Student: The target is toxin ParE3 from Caulobacter vibrioides: MGRVIRTRPVSGDLDRVFRDVCENNGVKVASAQLNRIESVFHRLSAFPRLGRDRSDLRPGLRTFSVKPWQVLYRLNGEDVVILRILDGRMNLAAQLGKKT

The starting antibody Fv is: VH: EVQLVESGAEVKKPGSSVKVSCKASGGIATFIAISWVRQAPGQGLEWMGRINPSSGDARYAQKFQGRVTITADESTSTAYMELSSLRSEDTAVYYCARTFSFGRYLFILYWGQGTTVTVSS VL: QSALTQPASVSGSLGQSVTISCTGTSSNIGGGYSVSWYQQHPGKAPNLMIYDSSRQSGVSNRFSGSKSGNTASLTISGLQAEDEADYYCSSRASSGNLVFGGGTKLTVL

Computed backbone of the complex, before any changes:
């Protein structure tokens, strides 16, 4: 079982997820959504290829849906490198083009 | 829907130890921590430490380092706080607290009812 | 000594507004770490009111929070008798510890 490595943008993405859900639904709901995303990280550490292959968007890219979000990641050996948490209701190609 | 139920009141002698339990209904989430906060009579709130139940990582306030041990049993959804070498100034209400801990955020969502610990000779 | 400084007491008349200050340092509030506010009535456990500028579900919009530099503020408008309580601020510190202010007793006249 490999490690889950979070890239720098992921902390900002998760802060945004928390803030957005909290403003609309309150902190209890926002905390639950962060739990759902964290549980996906654990699943991917056990089954790294569980997500959809999206090499069409970026070489080595994989995605896993946690509605309404998408977890974008790549593999580094047994390790799972979490790249972004993006809004799955929006075009991923466009969101990747706005990535900083 | 999430409730924290602490163990009952304790009367202890100086030099002994106390272990307070805290059962979380609905389980213990991976990035939700359990904190312990105490309040002496007529005094303010004092954070003692926290544990992340999934990793087992614990952190303690410097004042309590070496006297407090915080543990969790994920299978029973229960956290524990043990305070050793008790003195009269440890007389307080001890709260367990479901704490959101993520990135720059650290705050208490829900408080237990509190456990009164009285240390007297 | 509390890590965050609050006034020991504040008072206001029914219908007025009061503000409770909470001053920290660059290692907590001033470093951009979250601030939260708790209300405690006598004999009861504290209750989360505010985290940064957001209100907990069920908390009246008469309660608002803000921060600037090293100082956070809780403002209570339209004071009601049931607002009489102790109020605590709290912040994450850069150490990863949670720190509290000394508490403020609000008296409604």
């Amino acid at each position: 079982m490999g490690r889950v490595i979070r890239t720098r943008p992921v902390s900002g993405d998760l802060d945004r997820v928390f803030r957005d859900v909290c403003e609309n639904n309150g902190v209890k709901v926002a905390s639950a959504q962060l739990n759902r995303i964290e549980s996906v990280f654990h699943r991917l550490s056990a089954f790294p290829r569980l997500g959809r292959d999206r090499s069409d968007l970026r070489p080595g890219l994989r995605t896993f849906s946690v509605k309404p979000w998408q977890v974008l990641y790549r593999l580094n050996g047994e390790d799972v490198v979490i790249l972004r948490i993006l809004d799955g209701r929006m075009n991923l190609a466009a969101q990747l083009g706005k990535k900083t | 829907e999430v409730q924290l139920v602490e163990s009952g009141a304790e009367v202890k002698k100086p030099g002994s130890s106390v272990k307070v339990s805290c059962k979380a209904s609905g389980g213990i989430a991976t990035f939700i921590a359990i904190s312990w906060v105490r309040q002496a009579p007529g005094q303010g709130l004092e954070w003692m430490g926290r544990i992340n139940p999934s990793s087992g990582d614990a952190r303690y306030a410097q004042k309590f380092q070496g006297r407090v041990t915080i543990t969790a049993d994920e299978s029973t959804s229960t956290a524990y706080m043990e305070l050793s070498s008790l003195r009269s100034e440890d007389t307080a209400v001890y709260y367990c607290a479901r704490t959101f801990s993520f990135g720059r955020y650290l705050f208490i969502l829900y408080w237990g009812q509190g456990t009164t610990v009285t240390v007297s000779s | 000594q509390s890590a965050l400084t609050q006034p020991a007491s504040v008072s206001g008349s029914l219908g007025q507004s009061v503000t409770i200050s909470c001053t920290g340092t660059s290692s907590n509030i001033g470093g951009g770490y979250s601030v939260s506010w708790y209300q405690q009535h006598p004999g009861k456990a504290p209750n989360l009111m505010i985290y940064d500028s957001s209100r907990q579900s069920g908390v009246s919009n008469r309660f608002s929070g803000s921060k600037s530099g090293n100082t956070a503020s809780l403002t209570i408008s339209g004071l009601q008798a049931e607002d009489e309580a102790d109020y605590y601020c709290s912040s994450r510190a850069s150490s990863g510890n949670l720190v509290f202010g000394g508490g403020t007793k609000l008296t409604v006249l």

Where is the site?

Tutor: It spans helical residues L14, D15, F18, R19, C22, V27, K28, S31, L34, N35 and E38, plus strand residue R6. Target residues go unprefixed; H: and L: mark the binder's heavy and light chains, each numbered sequentially. All structures and binding effects are computed, with no experimental test.

Student: What is the effect of I to F at position H:32, F to S at H:100 and F to I at H:107?

Tutor: Unfavourable: predicted binding suffers. Neither design docks convincingly, so contacts cannot explain why. The start remains the template, our best design so far.

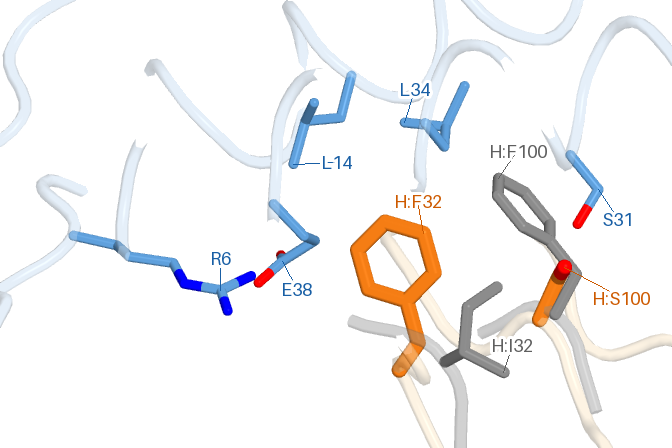
Mutations H:I32F and H:F100S near L14, S31 and L34, with the old binder overlaid on the new pose, old side chains gray, new ones orange and target residues blue. Throughout, dashed lines are the polar contacts of just the one model drawn; some don't hold up in repeat predictions, and the text doesn't count them.

Student: Which way do F to H at position H:31 and F to L at H:100 move binding?

Tutor: Upward, as modelled, making this the template. A credible pose appears: H:H31 hydrogen-bonds to S31 and touches L34 and N35, while H:L100 rests against F18. Histidine's polar ring and leucine's hydrocarbon plausibly suit these partners, though their contributions cannot be separated.

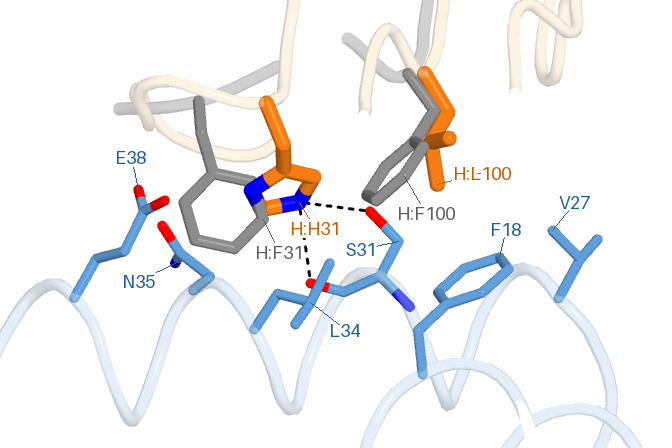
Mutations H:F31H and H:F100L near F18, S31, L34 and N35.

Student: What is the net effect of H to F at position H:31, N to K at H:52 and A to P at H:58?

Tutor: Essentially none is predicted, so the template stays. Phenylalanine loses the S31 hydrogen bonds but keeps the packing and reaches E38. The other two make no lasting contact. A new salt bridge from H:E1 to K28 may compensate.

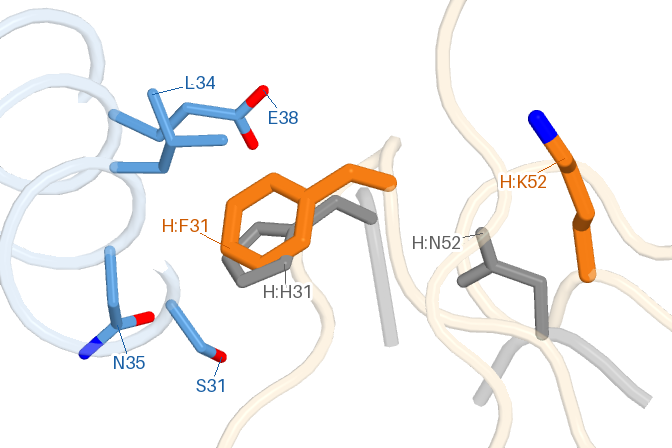
Mutations H:H31F and H:N52K, with S31, L34, N35 and E38.

Student: Is a mutant with H to V at position H:31, F to R at H:102 and L to Y at H:109 stronger or weaker?

Tutor: Far weaker, by prediction, and without a reliable pose. In the template, H:F102 nestles among L14, D15, F18 and L34, and H:L109 touches V27. Putting arginine into that largely hydrophobic pocket is one likely cost.

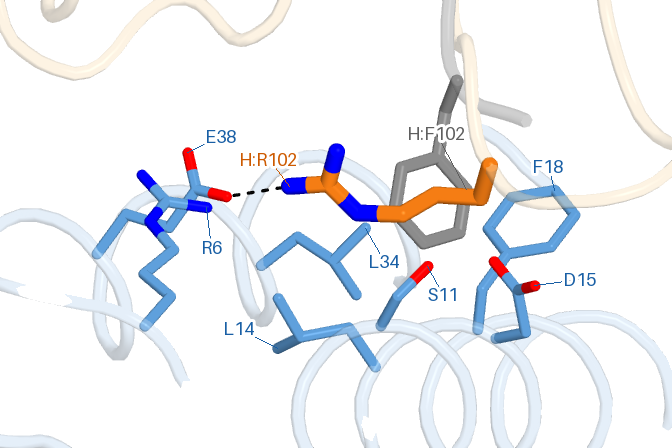
Mutation H:F102R near L14, D15, F18 and L34.

Student: What do A to Q at position H:29, H to Q at H:31 and Y to R at H:105 do to affinity?

Tutor: They are expected to reduce it. The template's H:A29 grazes N35 and E38, H:H31 bonds to S31, and H:Y105 touches F18. The mutant's placement is uncertain, leaving the cause open.

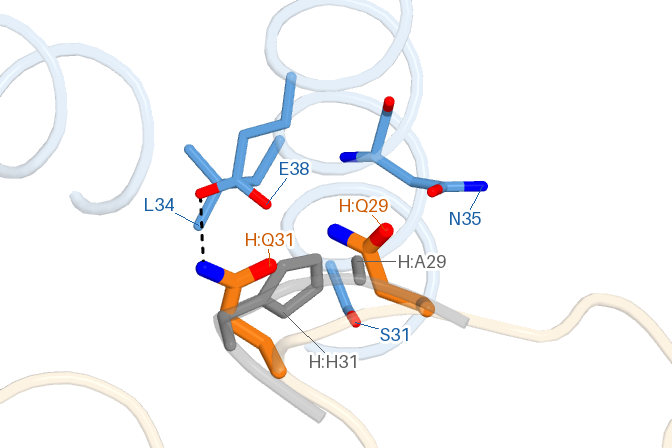
Mutations H:H31Q and H:A29Q near S31, N35 and E38.

Student: After L to W at position H:100 and F to V at H:102, how does binding compare?

Tutor: It is modelled as far worse than the template's, with no dependable pose. Both original residues touch F18; tryptophan may crowd it, while valine may underfill the pocket.

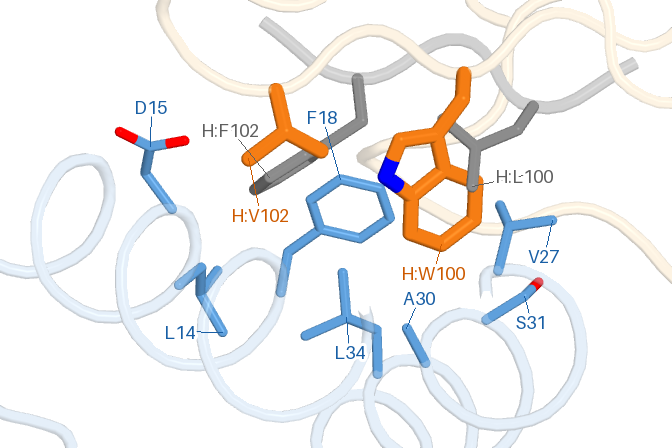
Mutations H:F102V and H:L100W near L14, F18 and L34.

Student: How would you characterise A to H at position H:29, H to K at H:31 and F to L at H:107?

Tutor: Neutral: predicted binding is about unchanged, and the template stays. H:H29 hydrogen-bonds to N35, and H:L107 keeps the V27 contact. H:K31 trades the S31 bonds for an E38 salt bridge, perhaps offset by repulsion from nearby R6.

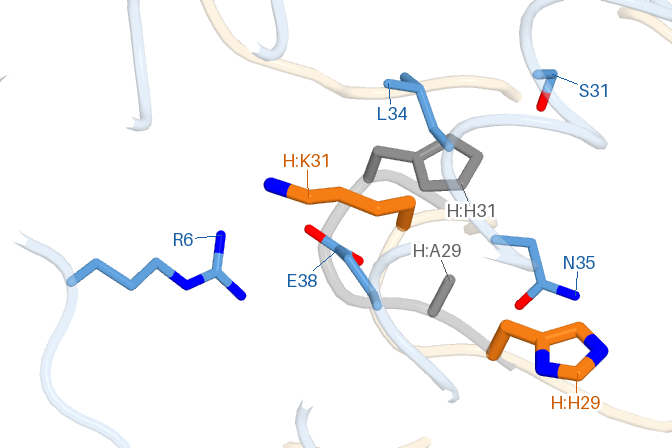
Mutations H:H31K and H:A29H near R6, N35 and E38.

Student: Where do T to S at position H:30, H to R at H:31 and F to S at H:102 send binding?

Tutor: Sharply downward in the prediction, with no trustworthy pose. The template's hydrogen bonds from H:T30 to E38 and H:H31 to S31 are at stake, and small, polar serine probably cannot replace the H:F102 ring.

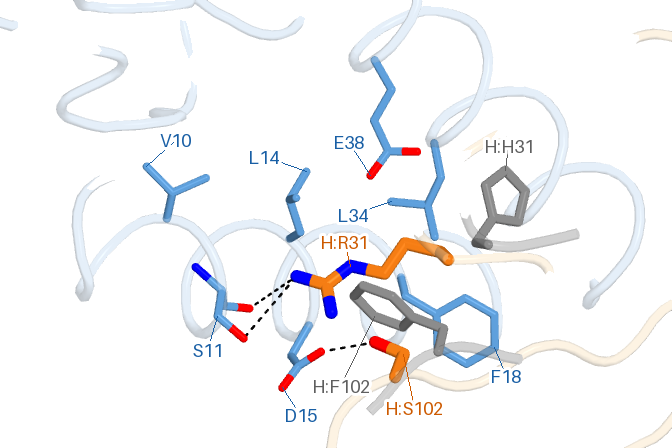
Mutations H:H31R and H:F102S near L14, F18, L34 and E38.

Student: What is the net result of Y to R at position H:105, F to V at H:107 and Q to L at L:56?

Tutor: A large predicted gain, and this becomes the template. H:R105 keeps the F18 contact and adds a D15 salt bridge, despite nearby R19. H:V107 retreats to a glancing contact with V27, and L:L56 still touches K28. The bridge may help, but the same arginine appears in an earlier, weaker mutant, so its companions seem to matter.

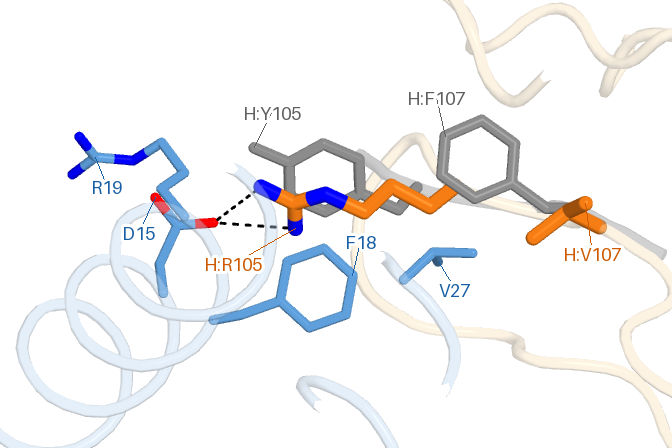
Mutations H:Y105R and H:F107V near D15, F18, R19 and V27.

Student: Do R to H at position H:105 and Y to W at L:51 make a stronger or weaker candidate?

Tutor: Much weaker, as computed, with no settled pose. Mostly neutral histidine would probably forfeit the D15 bridge, and tryptophan may be too bulky where framework residue L:Y51 meets C22 and V27.

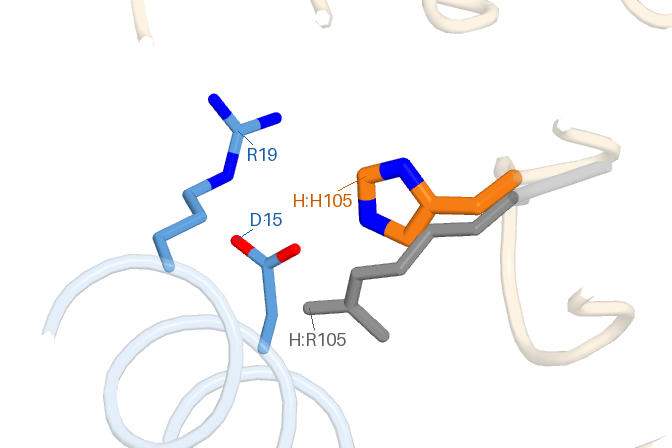
Mutation H:R105H near D15 and R19, with the old binder overlaid on the new pose.

Student: What happens to affinity with H to N at position H:31, R to A at H:98 and R to I at H:105?

Tutor: Predicted affinity falls. H:N31 bonds to E38 instead of S31 and N35, while H:T30 loses its E38 bonds. H:A98 gives up a faint N35 contact, and H:I105 keeps F18 without the bridge. The lost polar contacts may add up.

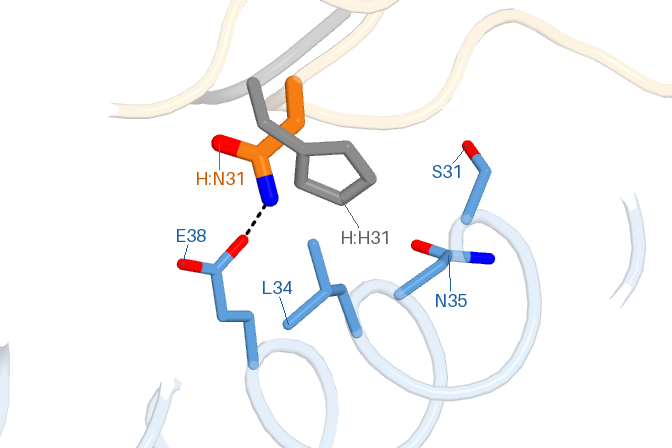
Mutation H:H31N near S31, L34, N35 and E38.

Student: With A to H at position H:29, R to L at H:98 and R to E at H:105, how does the mutant compare?

Tutor: It is predicted to bind comparably, so the template stays. H:E105 keeps F18 but loses the D15 bridge, and H:L98 makes no steady contact. New bonds, including H:H29 to N35, may compensate; the bridge appears dispensable here.

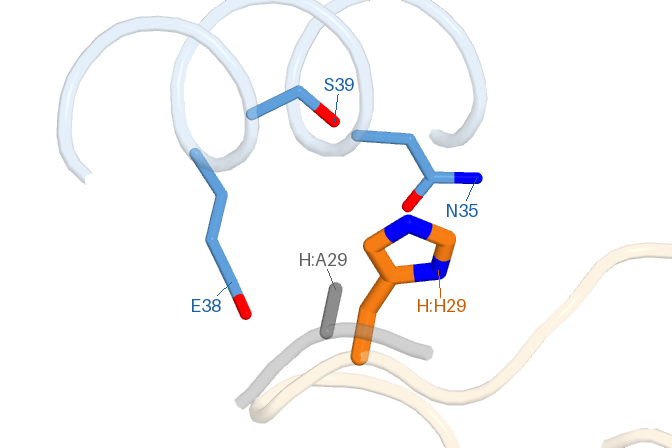
Mutation H:A29H near N35, E38 and S39.

Student: What is the effect of T to S at position H:30, N to R at H:52 and S to P at L:34?

Tutor: Favourable: modelled binding improves, giving a new template. H:S30 keeps both E38 hydrogen bonds with less packing, and H:A29 settles against N35. The other two positions make no stable target contact before or after, so contacts explain little of the gain.

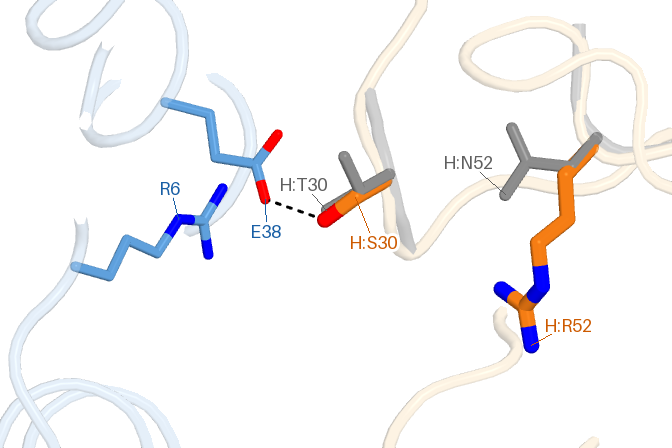
Mutations H:T30S and H:N52R, with R6 and E38.

Student: In what direction do G to H at position H:26 and Y to D at H:110 move binding?

Tutor: Downward, by prediction. H:H26 loses glycine's slight N35 contact, and H:D110 replaces packing against K28 with a salt bridge. Meanwhile H:H31 shifts from S31 and N35 to E38, possibly costing more than the bridge returns.

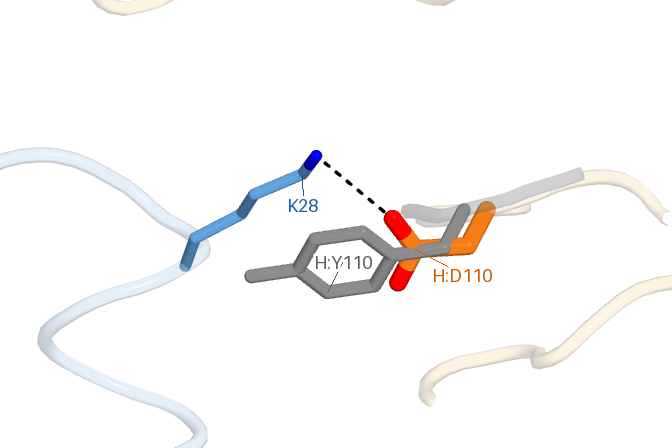
Mutation H:Y110D beside K28.

Student: Which design ranks best overall?

Tutor: The template carrying H:S30, H:H31, H:R52, H:L100, H:R105, H:V107, L:P34 and L:L56, predicted to bind far better than the start: VH: EVQLVESGAEVKKPGSSVKVSCKASGGIASHIAISWVRQAPGQGLEWMGRIRPSSGDARYAQKFQGRVTITADESTSTAYMELSSLRSEDTAVYYCARTLSFGRRLVILYWGQGTTVTVSS VL: QSALTQPASVSGSLGQSVTISCTGTSSNIGGGYPVSWYQQHPGKAPNLMIYDSSRLSGVSNRFSGSKSGNTASLTISGLQAEDEADYYCSSRASSGNLVFGGGTKLTVL

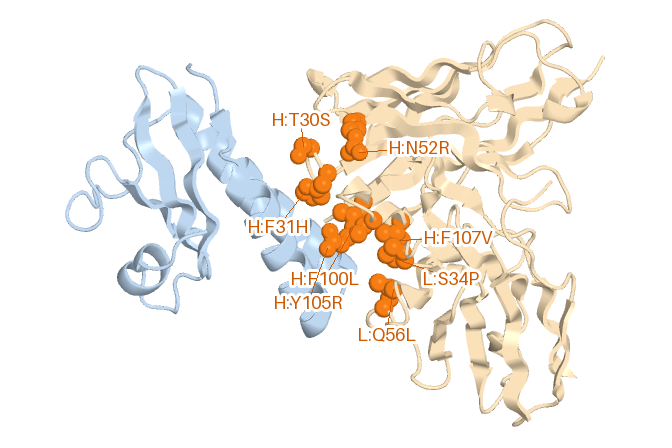
The final complex, with the target pale blue, the binder pale orange and mutated side chains as orange spheres.

Student: What does this target want from a binder?

Tutor: The predictions favor a hydrophobic centre from the third heavy-chain loop: leucine at H:100 against F18, and phenylalanine at H:102 among L14, F18 and L34. Arginine at H:105 reaches both F18 and D15, though its charge seems negotiable. In the first heavy-chain loop, they favor hydrogen bonds from H:S30 to E38 and from H:H31 to S31 and N35. H:L109, H:Y110, L:Y51 and L:L56 cover the patch formed by C22, V27 and K28.

They disfavor replacing H:F102, putting tryptophan at H:100 or L:51, and trading H:Y110 for aspartate, although each warning rests on mutants with several changes.